Fitting a nanobody to a bacterial PDZ domain

An exposed protein strand poses a double problem. Its backbone wants hydrogen-bond partners in a precise geometry, while the greasy side chains beside it need shelter from water. This site, on a PDZ domain-containing protein from Ideonella sakaiensis, added a tryptophan and loops bearing acidic groups. All structures and outcomes here were computed, and none came from an assay.

Target sequence: MGVDTGLLVAQASGPAAAAGISQGDVLLSINGAPAGNIDEVRAAVAKADKTVAVLIWRDGNKIFVPVRLG

Starting nanobody: QVQLVESGGGLVQAGGSLRLSCAASGNISNIHVVGWYRQTPGSQRELVATINARNGNLAGNTNYVDSVKGRFTISGDNAKNTVYLQMSSLKPEDTAVYYCNLLDKLSGTNYIKSYWGQGTQVTVSS

In silico complex, binder last:
């Protein structure tokens, strides 16, 4: 297992909060795009229909969370 | 760059105890959480325990997988940048390679970097 990067969720609102993502989670990827790469994230979201798969790290585990955009 | 070195593994009889150490060195910004994981051949690496930082210290909330609750204790020594796993009442099912994982939060950002050690073997004989 290599070195991973992510973004600490300082607060959650809107679709992310509705899907169960909360403060303290670490955002790892959105539809496979690394969370720290804004251009790749924007491209992945633009291609997505109504739902994206968000990978988070919480309490030692990686969890996929479906987040409805619309 | 951060390096993690695990130690304290070995061979022990069922019912015995071991203390694992995870010593962190290098350019650590702000430790966010440290965890112990274990892996047997052919399986995924599984969570054992985590300890969160609180006010810059390894003294925040702890979390344990159910199979080790009451037997294992995770703790930290901030002066040494070291996290321990005290393992008691060991069972043959605890036999695994134990890995340390450290999440470092880069100062002034929400960016997290994750680091792993090389692992230490724990073997519990019946």
């Amino acid at each position: 297992m290599g070195v991973d990067t992510g973004l600490l969720v300082a607060q959650a609102s809107g679709p992310a909060a509705a899907a169960g993502i909360s403060q303290g989670d670490v955002l790892l990827s959105i539809n496979g795009a690394p969370a720290g790469n804004i251009d790749e994230v924007r491209a992945a979201v633009a291609k997505a229909d109504k739902t994206v798969a968000v990978l988070i790290w919480r309490d030692g585990n990686k969890i996929f969370v479906p987040v409805r955009l619309g | 760059q951060v390096q993690l070195v695990e130690s304290g593994g070995g061979l022990v009889q069922a019912g015995g105890s071991l203390r694992l150490s995870c010593a962190a060195s290098g350019n650590i910004s702000n430790i966010h959480v440290v965890g112990w994981y274990r892996q047997t051949p052919g399986s995924q690496r599984e969570l054992v325990a985590t300890i969160n930082a609180r006010n810059g210290n390894l003294a925040g909330n702890t979390n344990y997988v159910d199979s080790v609750k009451g037997r294992f204790t995770i703790s930290g020594d901030n002066a040494k940048n070291t996290v321990y796993l005290q393992m008691s009442s060991l069972k043959p099912e605890d036999t695994a390679v134990y890995y340390c994982n450290l999440l470092d939060k880069l100062s002034g950002t929400n960016y997290i970097k994750s680091y792993w050690g090389q692992g230490t073997q724990v073997t519990v004989s019946s």

Numbering runs sequentially along each chain, without an antibody scheme. Initially, the binder's CDR3 residues Asn110, Ile112 and Ser114 paired backbone to backbone with the target's Leu8, Gly6 and Asp4. Binder Val33 and Leu103 rested on target Trp57, and framework residues Tyr37 and Leu47 met target Gly60. Each variant was compared with the parent sequence, meaning the best design up to that point.

1. The I112K variant's engagement with the target likely faded sharply. In CDR3, Ile112 had nestled against the target's Gly6, Leu8 and Val26. Lysine could not be placed reliably, plausibly because a charge suited that nonpolar patch poorly.

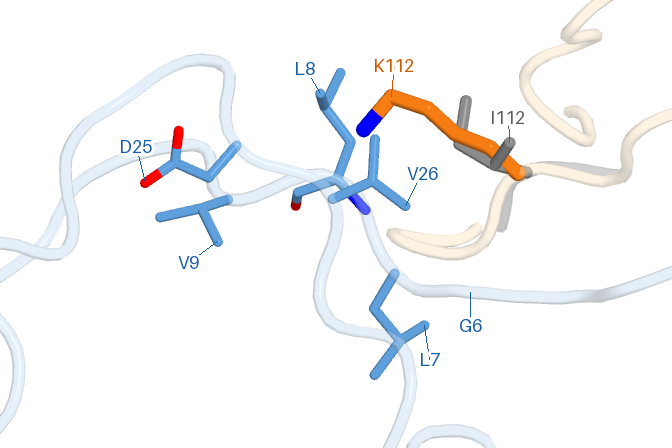
I112K overlaid on the parent's pose near target Gly6, Leu8 and Val26, with the old side chain gray, the new one orange and target residues blue. In every panel, a dashed line is a polar contact in that particular model; only those that persist from model to model count as bonds in the text.

2. K105I with S114Y gave a far worse predicted binder. These CDR3 positions had touched the target's Leu8 and Asp4, respectively. The variant had no dependable binding arrangement, and neither replacement could be blamed individually.

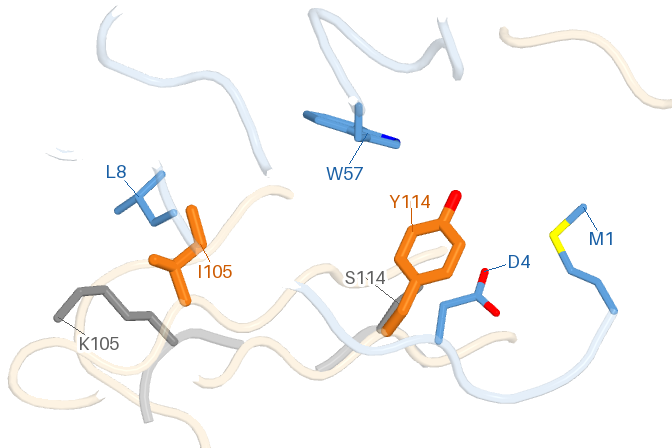
S114Y and K105I overlaid on the parent's pose, with target Asp4, Leu8 and Trp57.

3. For the S114V variant, the modelled interface bound better. Valine kept serine's backbone hydrogen bond and packing with target Asp4, so the contacts did not explain the gain. Valine's preference for an extended backbone may have helped. S114V entered the parent sequence.

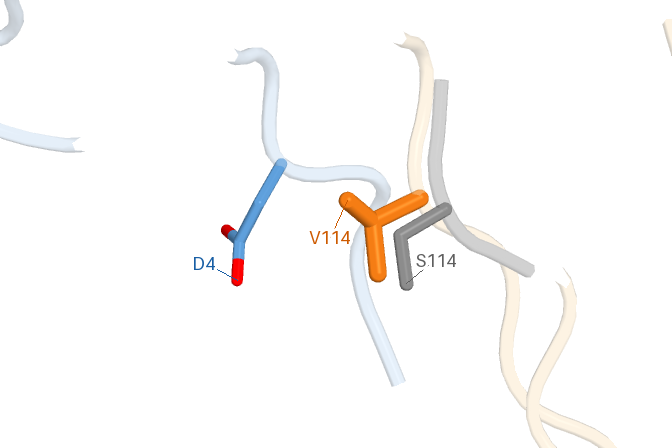
S114V beside target Asp4.

4. The model suggested that N110R with Y115R, both in CDR3, greatly hindered recognition of the target. Asn110 had hydrogen-bonded to target Leu8 through its backbone, while Tyr115 had no lasting contact. No convincing complex emerged, perhaps because the added charges unsettled a loop already carrying lysines.

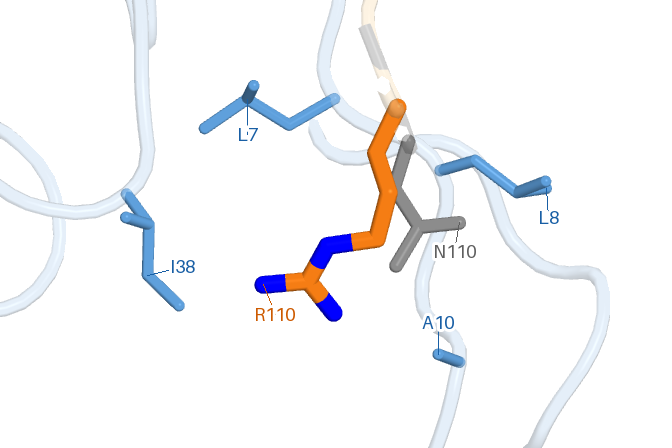
N110R near target Leu7, Leu8 and Ala10.

5. Adding T50I and K113R made predicted binding no different. In CDR2, Thr50 had only grazed target Gly60, whereas isoleucine lay against both Asp59 and Gly60. In CDR3, arginine exchanged lysine's faint contact with target Asp4 for packing on Thr5. More contact brought no evident benefit, and neither replacement was kept.

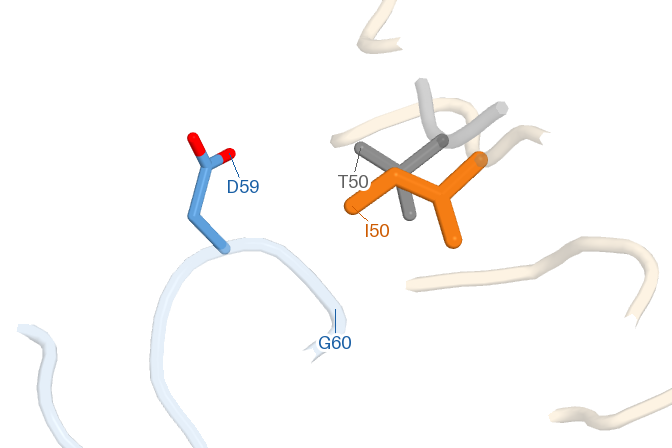
T50I beside target Asp59 and Gly60.

6. In the presence of Y111E, predicted binding appeared unaffected. This CDR3 tyrosine had touched the target's Leu7 and Asn37, and glutamate retained only Asn37. The aromatic ring seemed dispensable, but the parent sequence stayed unchanged.

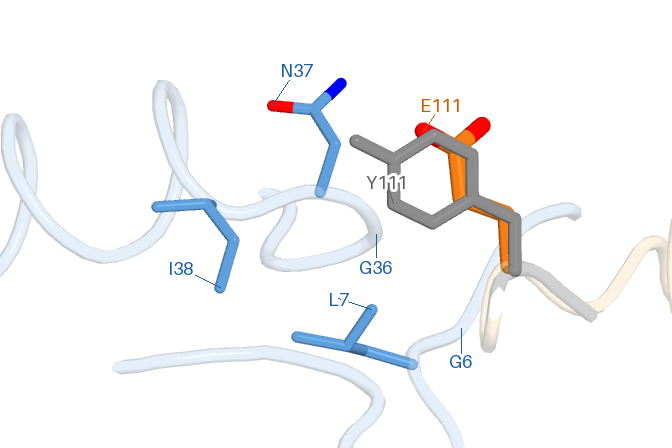
Y111E near target Leu7 and Asn37.

7. The N52Y variant's engagement with the target likely intensified. Asn52 in CDR2 had made no consistent contact. Tyrosine leaned on target Trp57 and hydrogen-bonded to Asp59, suggesting that a ring with a polar tip suited these mixed neighbors. Elsewhere, binder Tyr37 gained packing on target Gly60, and binder Asn63 lost a hydrogen bond to the target's Asp59 backbone. N52Y was carried forward.

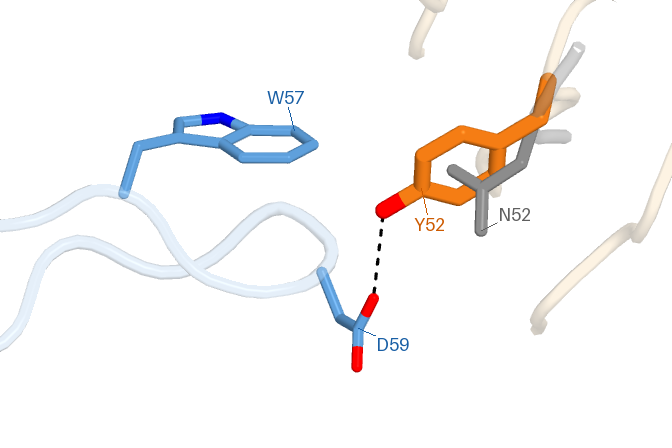
N52Y with target Trp57 and Asp59.

8. I112P produced a much worse predicted binder, with no trustworthy placement on the target. Ile112 had paired with the backbone of target Gly6. Proline lacks an amide hydrogen and restricts the chain's shape, so it probably disrupted the strand pairing.

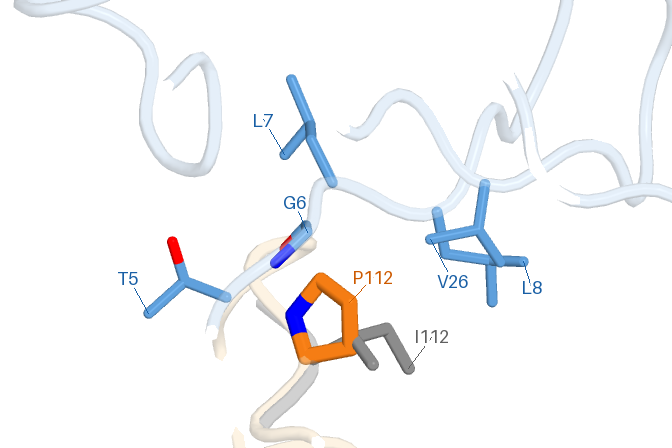
I112P overlaid on the parent's pose near target Gly6, Leu8 and Val26.

9. For the Y52L and K113I variant, the modelled interface bound far worse. Leucine removed the ring and hydroxyl that had met target Trp57 and Asp59. Isoleucine removed a positive charge that had brushed target Asp4 and Thr5. Either loss could have mattered, and the resulting geometry was uncertain.

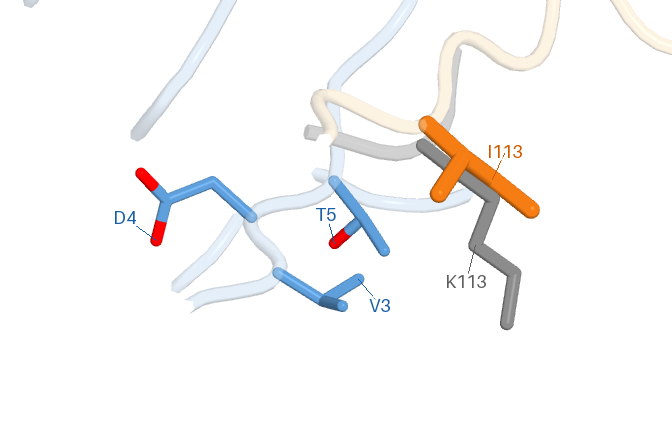
K113I near target Val3, Asp4 and Thr5.

10. The model suggested that Y111H with V114P severely hindered recognition. Tyr111 had touched target Leu7 and Asn37, and Val114 had paired with target Asp4. The complex was left poorly defined. Proline within the paired strand was the likelier culprit, though it was not tested alone.

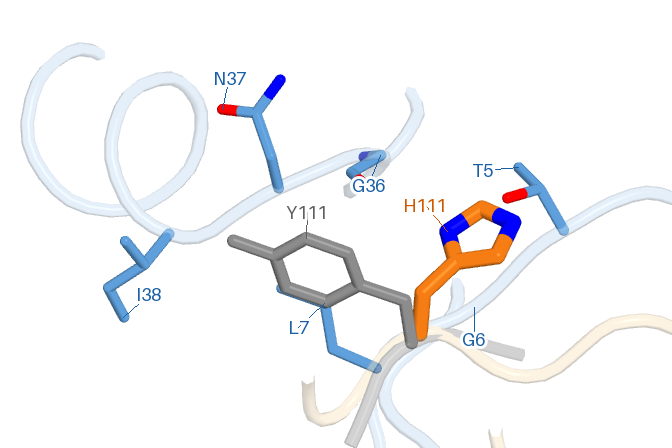
Y111H near target Leu7, Gly36 and Asn37.

11. Adding N110L and K113H made predicted binding much weaker. The parent's Asn110 had bonded to and rested on target Leu8, while Lys113 only skimmed target Asp4 and Thr5. With no credible arrangement for the variant, the cause remained unclear.

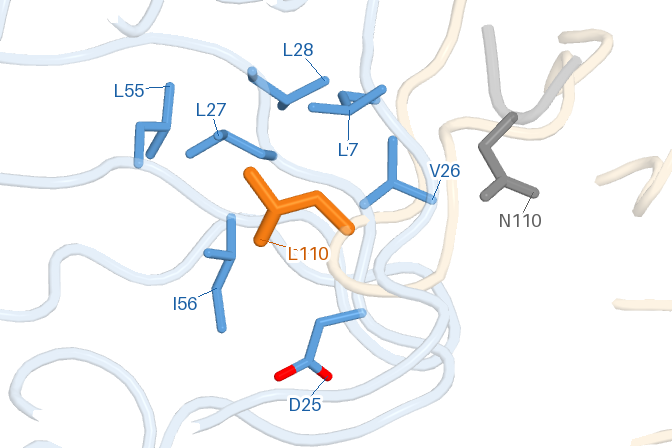
N110L overlaid on the parent's pose, with target Leu7, Val26 and Leu28.

12. In the presence of Y111E and V114F, predicted binding appeared enhanced. Glutamate again kept target Asn37 and gave up Leu7. Phenylalanine preserved the backbone bond to target Asp4 and reached onward to Thr5, Val26, Leu28 and Trp57. Since Y111E alone had been neutral in an earlier parent, covering this largely hydrophobic surface probably supplied the gain. Both replacements joined the parent sequence.

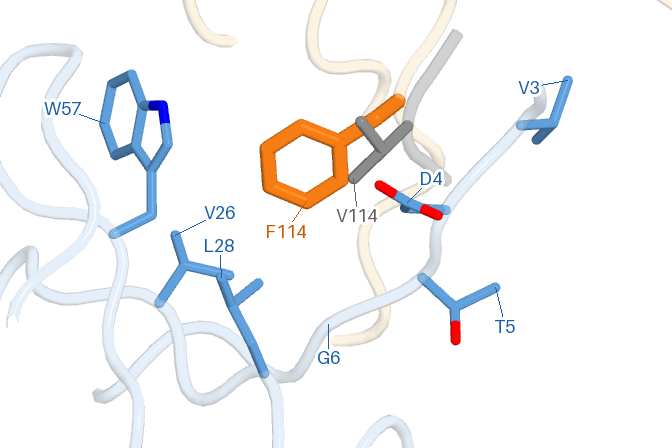
V114F among target Asp4, Thr5, Val26, Leu28 and Trp57.

13. The I112M variant's engagement with the target likely faded. Methionine kept the backbone bond to target Gly6 and the packing on Gly6, Leu8 and Val26. The contacts offered no explanation, although a flexible side chain may have fitted less snugly than branched isoleucine.

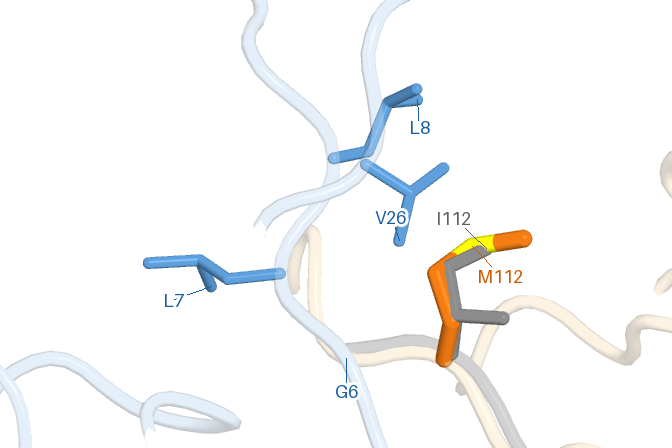
I112M against target Gly6, Leu8 and Val26.

14. E111L with F114T yielded a far worse predicted binder. Leucine traded packing on target Asn37 for glancing contacts with Thr5, Gly6, Leu7 and Gly36. Threonine held the backbone bond to target Asp4 but lost all of phenylalanine's packing. The pair's effects could not be separated, but that bond evidently did not suffice.

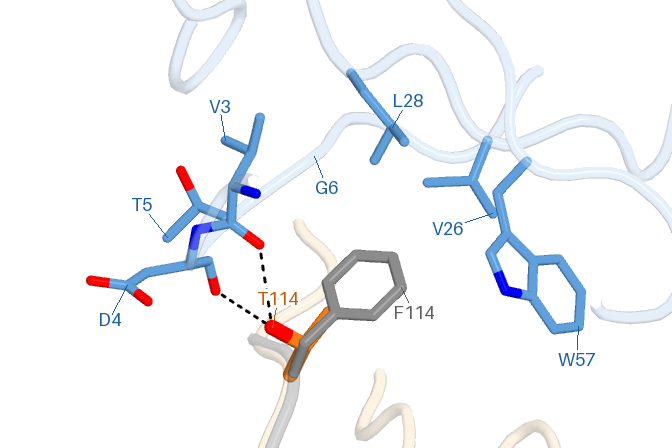
F114T with target Asp4, Val26, Leu28 and Trp57.

15. For the T50L and F114I variant, the modelled interface bound better. Where Thr50 had scarcely reached target Asp59 and Gly60, leucine packed on both and on Trp57. Isoleucine kept the backbone bond to target Asp4 and packing on Asp4 and Thr5, but released Val26, Leu28 and Trp57. Leucine's cover of the tryptophan or isoleucine's strand preference may have compensated, though neither was isolated. Both were carried forward.

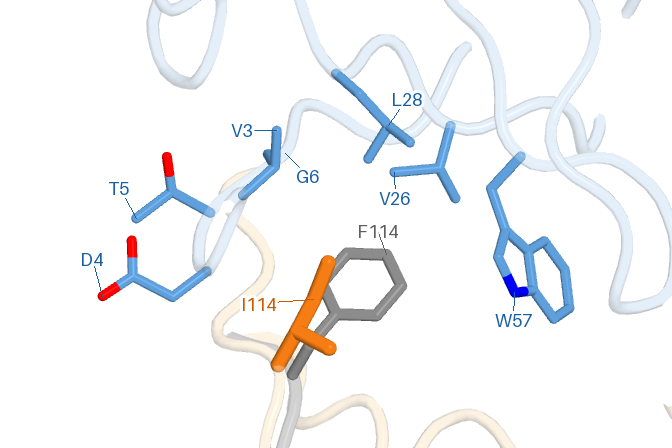
F114I with target Asp4, Thr5, Val26, Leu28 and Trp57.

16. The model suggested that I114H strongly hindered recognition. Ile114 had paired with target Asp4 and packed on Asp4 and Thr5, whereas histidine left no reliable binding geometry. Phenylalanine had fitted here, so polarity seemed a likelier problem than size.

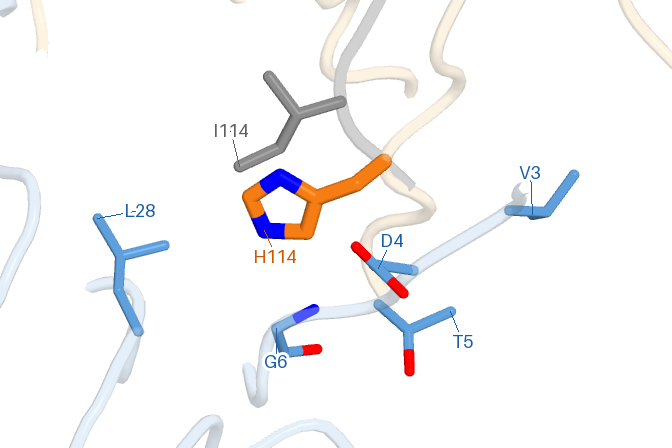
I114H near target Asp4, Thr5 and Leu28.

17. Adding K105L and I112T made predicted binding far weaker. Both original residues had rested on target Leu8, and the variant could not be positioned with any certainty. Threonine kept isoleucine's branching but brought a hydroxyl to a nonpolar patch, a plausible cost that could not be disentangled from K105L.

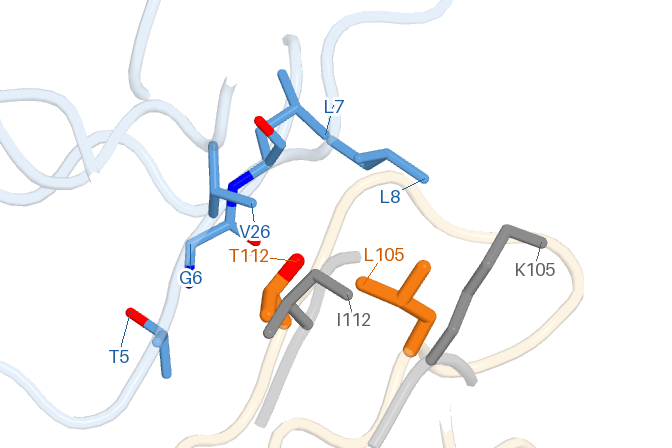
I112T and K105L overlaid on the parent's pose near target Gly6, Leu8 and Val26.

The best design was variant 15, which carried T50L, N52Y, Y111E and S114I relative to the start. It was predicted to bind far better than the starting nanobody, with a confidently modelled interface.

Final sequence: QVQLVESGGGLVQAGGSLRLSCAASGNISNIHVVGWYRQTPGSQRELVALIYARNGNLAGNTNYVDSVKGRFTISGDNAKNTVYLQMSSLKPEDTAVYYCNLLDKLSGTNEIKIYWGQGTQVTVSS

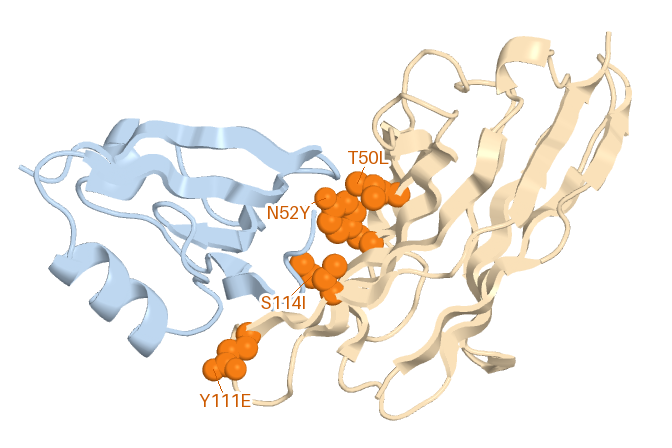
The final complex, with the target pale blue, the binder pale orange and the side chains that differ from the start shown as orange spheres.

For this target, the predictions favored a CDR3 strand pairing binder positions 110, 112 and 114 with target Leu8, Gly6 and Asp4. Position 112 preferred isoleucine, even over methionine. Position 114 did well with nonpolar valine, phenylalanine or isoleucine, while position 111 accepted tyrosine or glutamate. Around target Trp57, Asp59 and Gly60, the favored arrangement added Tyr52 for aromatic packing and a hydrogen bond, with Leu50 alongside.

The predictions argued against proline in the paired strand, lysine at 112 and histidine at 114, and cast doubt on threonine at either position. Replacing the binder's Lys105 or Asn110, or removing the positive charge at 113, also looked risky, although those replacements were only tried in pairs.